Interviewer: The target is a phosphoesterase from Geobacteraceae, possibly one domain of it: MRILVVSDTHGNQAALLRAHEAAGRCEAIIHLGDGEEDAALLAVLDEGCPVVRLAGNCDLGSTAPRELIREWAGVRLLLCHGDRYGVKGGLARLLEQGRATGVDAVLYGHTHLAQAVRQEGIWLINPGTLTAPAPFHSYAILELSHAGLQVTIHPLP

The starting minibinder is: MRRRFKIKLKPSERSPSGGPVFVDEDEVNGVRVKVYREGDKYMMVISALNEDGEPVQEMVVKDVPEDYVEEYLNYYAENFLRAYR

This is the structural model for those sequences.
């Protein structure tokens, strides 16, 4: 099962569309916040593909949830923007929440820095940012199966 | 004053069929980067190493155009170190 993960688009719908096209066919799309309304376009363009949207600290007035747990192919994912866990100061609180909820992976954004590390058997994954002023754009692809999770980071030039 | 990662890419050649083909590697301050050619693009595997030289964390970056390999390599490797520590 192939999942597109993006975050921190901040109104850059053009980059989001380029990421969607570059990613190819995915069975779900996750937007981790700070521009979650940008992902509404994908729900229209890729009809039938679930688009899961999380609210970030810049999503004023959003009704999207700030945290979700999802399970696909036996892999449990904690989805959040990360701001409420202080991720700019380190990942310790995020890891603690991942441990407390028993997930296989925690997906977060907010830092604008792509990251895929595994600590205490739990993945901590940030797809990076698609915000226009950032010098580097990226997205992440998750491959989920009952054999586990594989993650790759993809620059978007 | 850390030195930057350096990777020697071969002159443009026809890729062999099949999976990724190893190109080069470098190691700076406990971080190793391995670069592979995958079709007309590159894949980079960034690893944090323990005291015995074994990888304890790895991040895979795919679909890197040739012209961006050196720049992205150094960008992602530095960000990887910052977050890992």
């Amino acid at each position: 099962m192939r999942i597109l993960v993006v975050s921190d688009t901040h109104g850059n719908q053009a980059a989001l569309l380029r990421a969607h096209e570059a990613a190819g066919r995915c069975e779900a799309i996750i937007h981790l916040g700070d521009g979650e309304e940008d992902a509404a376009l994908l729900a229209v363009l890729d009809e039938g593909c679930p688009v899961v949207r999380l609210a970030g600290n810049c999503d004023l007035g959003s009704t999207a949830p700030r945290e979700l747990i999802r399970e696909w192919a036996g892999v449990r994912l904690l989805l959040c923007h990360g701001d409420r866990y202080g991720v700019k100061g380190g990942l310790a609180r995020l890891l603690e929440q991942g441990r407390a909820t028993g997930v296989d992976a925690v997906l977060y954004g907010h830092t604008h820095l792509a990251q895929a590390v595994r600590q205490e058997g739990i993945w901590l994954i940030n797809p990076g940012t698609l915000t226009a002023p950032a010098p580097f754009h990226s997205y992440a692809i998750l491959e989920l199966s009952h054999a586990g999770l594989q993650v790759t980071i993809h620059p978007l030039p | 004053m850390r030195r930057r990662f350096k990777i020697k890419l071969k002159p443009s050649e026809r890729s062999p069929s099949g999976g990724p083909v190893f190109v080069d590697e470098d190691e700076v301050n406990g971080v190793r980067v391995k670069v592979y050619r995958e079709g007309d693009k590159y894949m980079m595997v960034i690893s944090a190493l323990n005291e015995d030289g074994e990888p304890v964390q790895e991040m895979v970056v795919k679909d890197v155009p040739e012209d961006y390999v050196e720049e992205y390599l150094n960008y992602y490797a530095e960000n990887f170190l910052r977050a890992y520590r």

Where do they meet?

Designer: The binder's fourth strand pairs backbone to backbone with target I153, while its helix lies against target L113, A114, Q115, V117, F136 and P155. The binder has 85 residues, so higher numbers always belong to the target. All structures and outcomes here are computed, with no experiment behind them.

Interviewer: Is a candidate with V to L at position 60 and D to G at position 63 an improvement?

Designer: No, predicted binding is on par. L60 keeps valine's contact with target T152 and its backbone hydrogen bond to I153. G63 loses a hydrogen bond to H154, suggesting that bond is dispensable. The starting design remains the parent sequence.

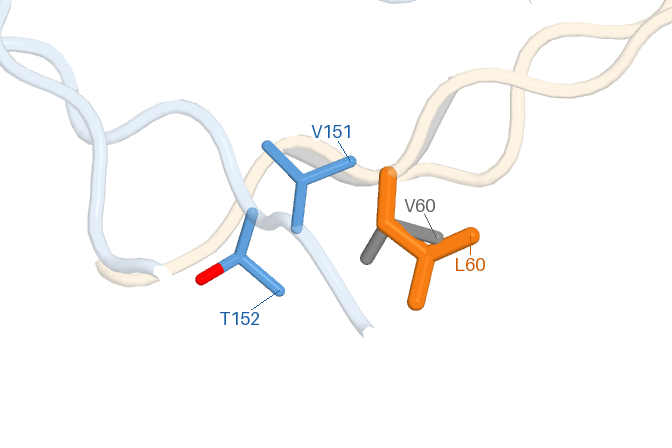
V to L at position 60 beside target V151 and T152, with the old side chain gray, the new one orange and target residues blue. Each close-up shows one of several predicted models, with close polar atoms joined by dashes; a bond that most other predictions lack is treated as absent in the text.

Interviewer: Is binding worse or better with M to F at position 59 and Y to Q at position 75?

Designer: Much worse, as modelled. M59 normally rests against target Q115, A116 and I153, and Y75 against F136. A rigid ring may fit poorly where flexible methionine sits, but the candidate cannot be placed reliably, and either mutation could be responsible.

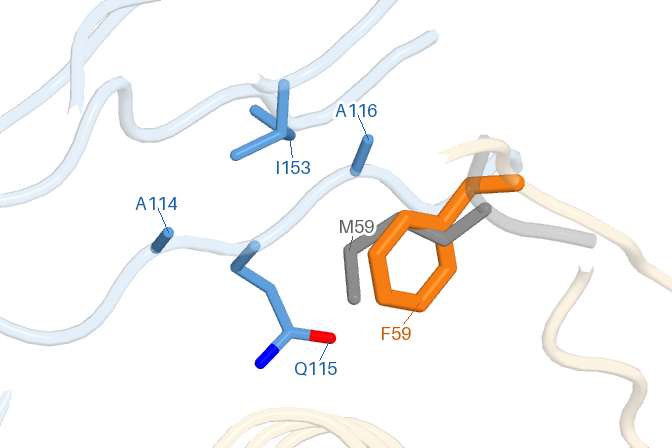
M to F at position 59, with target A114, Q115, A116 and I153.

Interviewer: Which way does affinity move with M to Y at position 59 and V to I at position 60?

Designer: Sharply downward, in the prediction. Again the binder's placement is uncertain, so its new contacts are unknown. Both candidates with a ring at 59 fare badly, hinting at crowding, though neither isolates it.

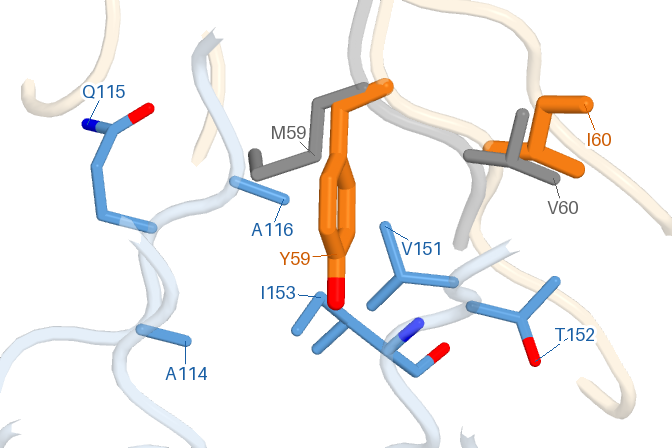
M to Y at position 59 and V to I at position 60, overlaid on the parent pose, with target A114 to A116 and V151 to I153.

Interviewer: Is V to F at position 61 worth pursuing?

Designer: No, it is predicted to bind far worse. Valine touches target I153 and P155; phenylalanine keeps only I153. Binder M59 and Y76 also lose I153, and K62 loses H154, as though the larger side chain wedges the surfaces apart.

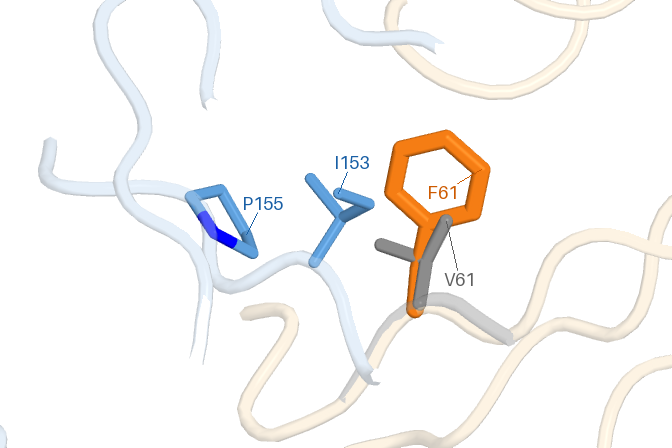
V to F at position 61, with target I153 and P155.

Interviewer: Do Y to Q at position 75 and F to Y at position 80 compromise recognition?

Designer: Yes, severely, in the model. The new residues still meet target F136 and V117 respectively, but binder Y76 loses P155. Both mutations put more polar groups against hydrophobic partners, a plausible cost that cannot be assigned to either alone.

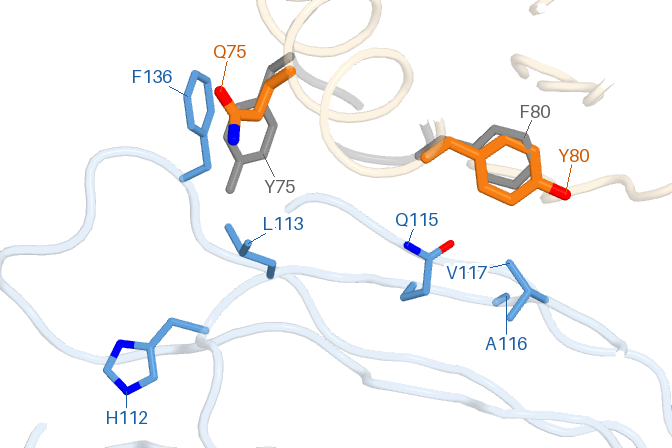
Y to Q at position 75 and F to Y at position 80, with target residues including V117 and F136.

Interviewer: Do Q to P at position 57 and M to L at position 59 favour binding or disfavour it?

Designer: They strongly disfavour predicted binding. P57 gives up glutamine's packing and hydrogen bond with target R118, while L59 keeps A116 and I153 but loses Q115. Proline also tends to disrupt strands, although both mutations may contribute.

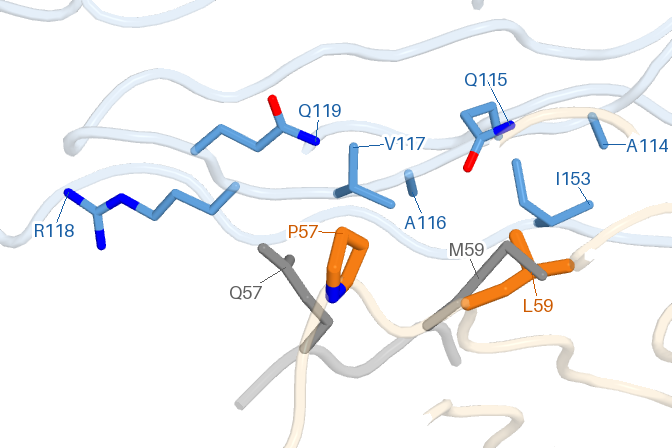
Q to P at position 57 and M to L at position 59, with target A114 to Q119 and I153.

Interviewer: Do Y to F at position 75 and Y to K at position 76 improve on the parent sequence?

Designer: No, they are a large predicted step backward. F75 keeps target F136 and adds P135. K76 hydrogen-bonds to the A114 backbone, but tyrosine's packing against A114, I153 and P155 disappears. One polar bond probably cannot replace that hydrophobic cover.

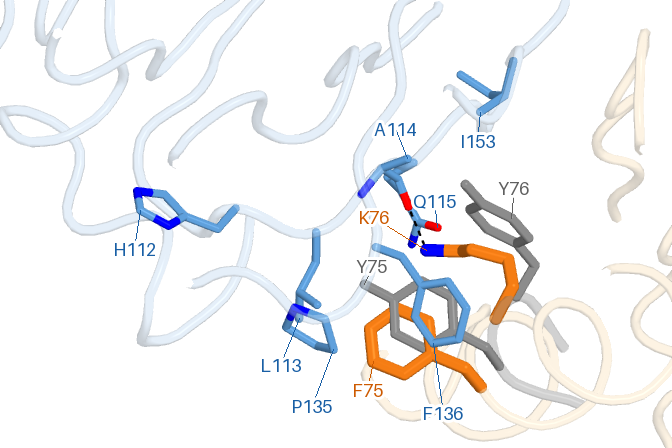
Y to F at position 75 and Y to K at position 76, with target residues including A114, P135, F136 and I153.

Interviewer: Is binding worse or better with V to I at position 60 and Y to H at position 75?

Designer: Better, by prediction, and this becomes the parent sequence. I60 retains the contacts with target T152 and I153, H75 still meets F136, and binder A83 gains V117. Isoleucine suits a strand, and histidine preserves a ring beside F136, but their contributions cannot be separated.

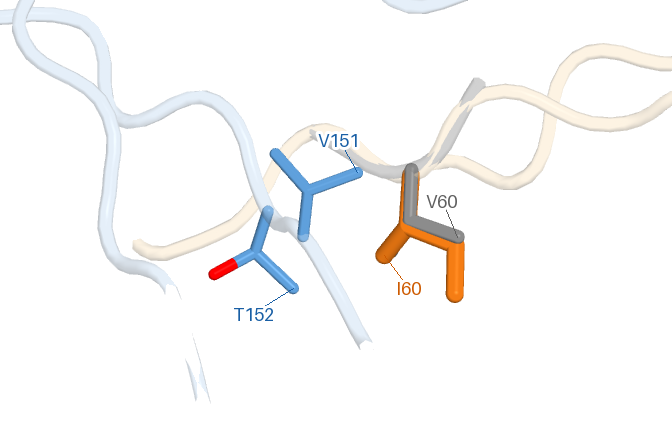
V to I at position 60, with target V151 and T152.

Interviewer: Where does affinity go with N to F at position 79?

Designer: Modelled affinity falls steeply. In the parent sequence, N79 touches target L113 and hydrogen-bonds to the A114 backbone, while its own backbone bonds to Q115. With phenylalanine, no dependable arrangement emerges, possibly because the ring lacks room.

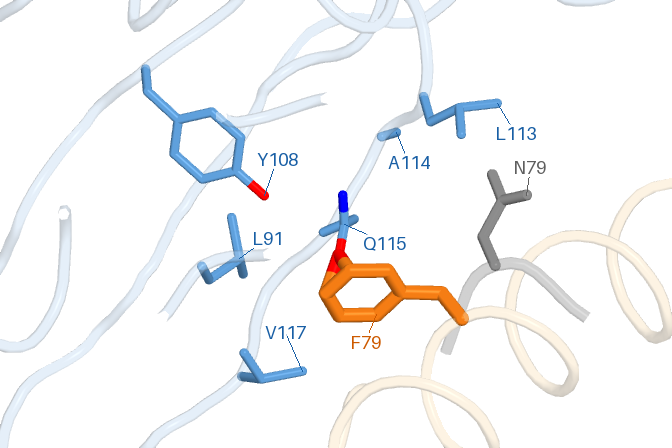
N to F at position 79, with target residues including L113, A114 and Q115.

Interviewer: Is G to V at position 19 worth pursuing?

Designer: Not for binding, which is predicted to stay about the same. Neither residue in this binder loop makes lasting contact with the target, and the mutation is not kept.

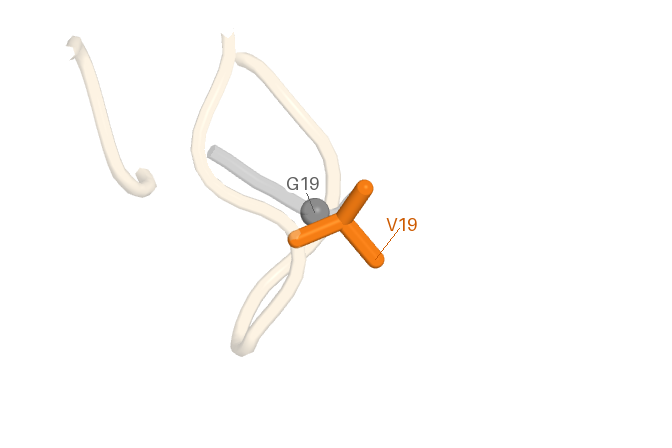
G to V at position 19, with no target residue near enough to draw.

Interviewer: Does Y to E at position 76 compromise recognition?

Designer: Yes, computed recognition suffers. Glutamate only grazes target A114 and leaves I153 and P155. Binder Y68 gains F136, but E71 loses it, V61 loses P155, and N79 loses its bond to A114. Like lysine, this charged residue seems ill suited to a hydrophobic patch.

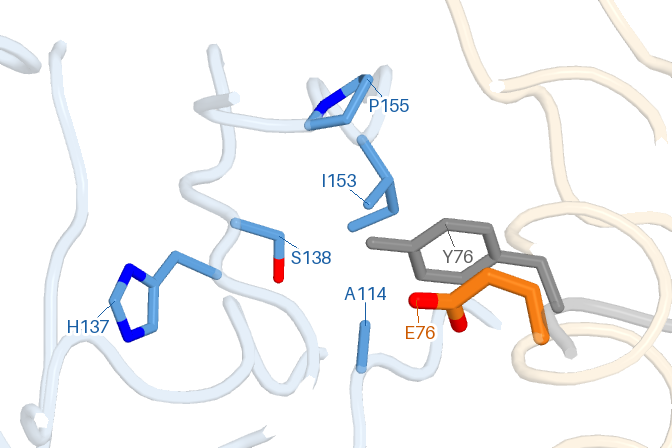
Y to E at position 76, with target residues including A114, I153 and P155.

Interviewer: Does N to M at position 79 favour binding or disfavour it?

Designer: It heavily disfavours modelled binding, leaving no trustworthy placement. Methionine is longer than asparagine and cannot donate its hydrogen bond to target A114, so either size or polarity could matter.

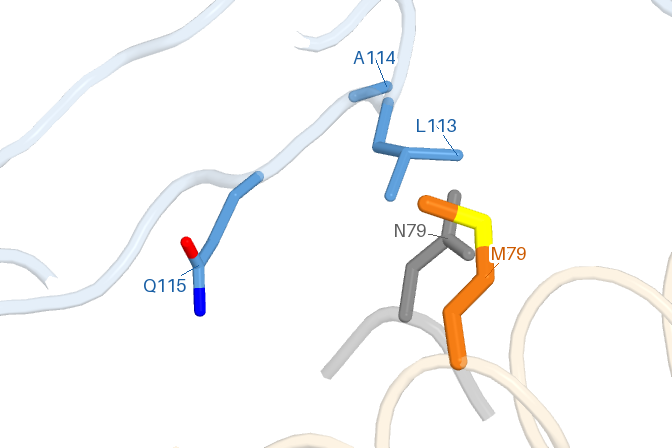
N to M at position 79, with target L113, A114 and Q115.

Interviewer: Is N to V at position 79 an improvement?

Designer: No, it is predicted to be on par, so N79 stays. Valine rests against target Q115 without either hydrogen bond, and binder Y76 loses A114. Since those losses are tolerated, size looks the likelier problem with phenylalanine and methionine.

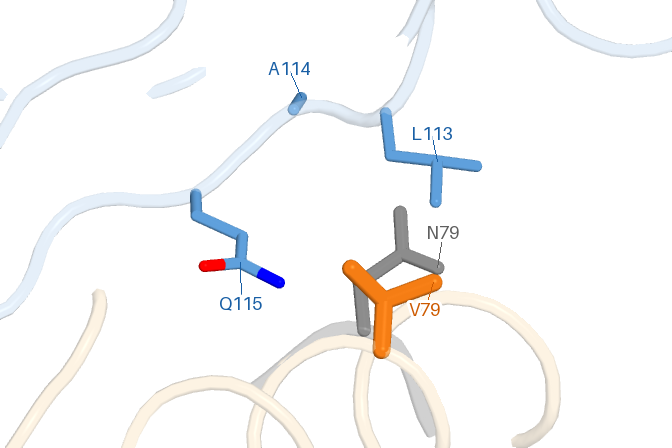
N to V at position 79, with target L113, A114 and Q115.

Interviewer: Is binding worse or better with E to V at position 58 and R to G at position 82?

Designer: Worse, in the prediction. Either residue at 58 only brushes target A116 and W123, and G82 loses arginine's faint contact with L113 and Q115. These contacts explain little; glycine may destabilize the helix.

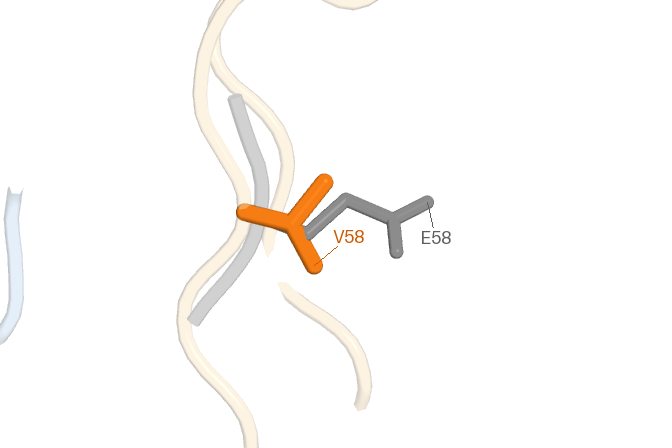
E to V at position 58, with no target residue near enough to draw.

Interviewer: Which way does affinity move with Q to N at position 57?

Designer: Upward, as computed, and the mutation is kept. Asparagine preserves the packing against target R118 and the hydrogen bond to its backbone, and adds contact with V117. The shorter amide may fit more snugly.

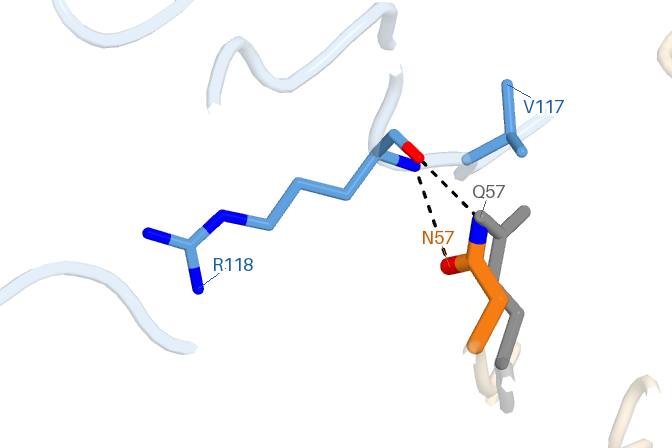
Q to N at position 57, with target V117 and R118.

Interviewer: Which candidate is best overall?

Designer: The one carrying N57, I60 and H75. Its interface is confidently modelled, and it is predicted to bind better than the starting design: MRRRFKIKLKPSERSPSGGPVFVDEDEVNGVRVKVYREGDKYMMVISALNEDGEPVNEMIVKDVPEDYVEEYLNHYAENFLRAYR

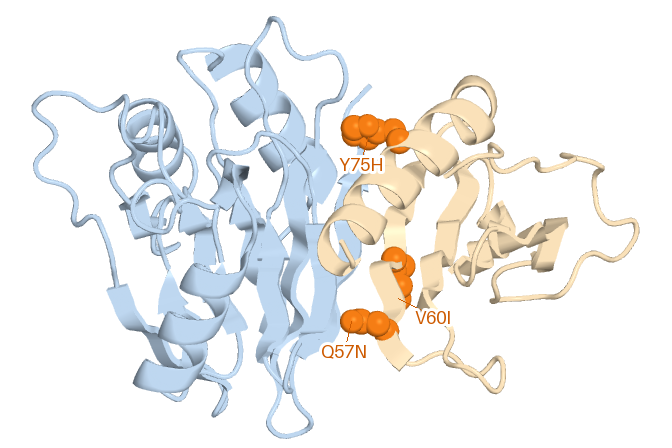
The final complex, with the target pale blue, the binder pale orange and side chains differing from the start as orange spheres.

Interviewer: What does this target want from a binder?

Designer: The predictions favour a strand paired with target I153, beside a helix covering the neighbouring hydrophobic surface. On the strand, they favour a short amide at 57 to reach the R118 backbone, methionine at 59, an aliphatic residue at 60 against T152, and compact valine at 61 against I153 and P155. Positions 60 and 62 supply the backbone pairing.

On the helix, they favour a ring such as histidine at 75 against F136, tyrosine at 76 over A114 and P155, small asparagine or valine at 79, and phenylalanine at 80 against V117. The preferences at 59, 60, 75 and 80 are less certain, resting on paired mutations.

The predictions most clearly disfavour bulk at 61 or 79 and charge at 76. More tentatively, they argue against rings at 59, proline at 57, glutamine at 75 and glycine at 82.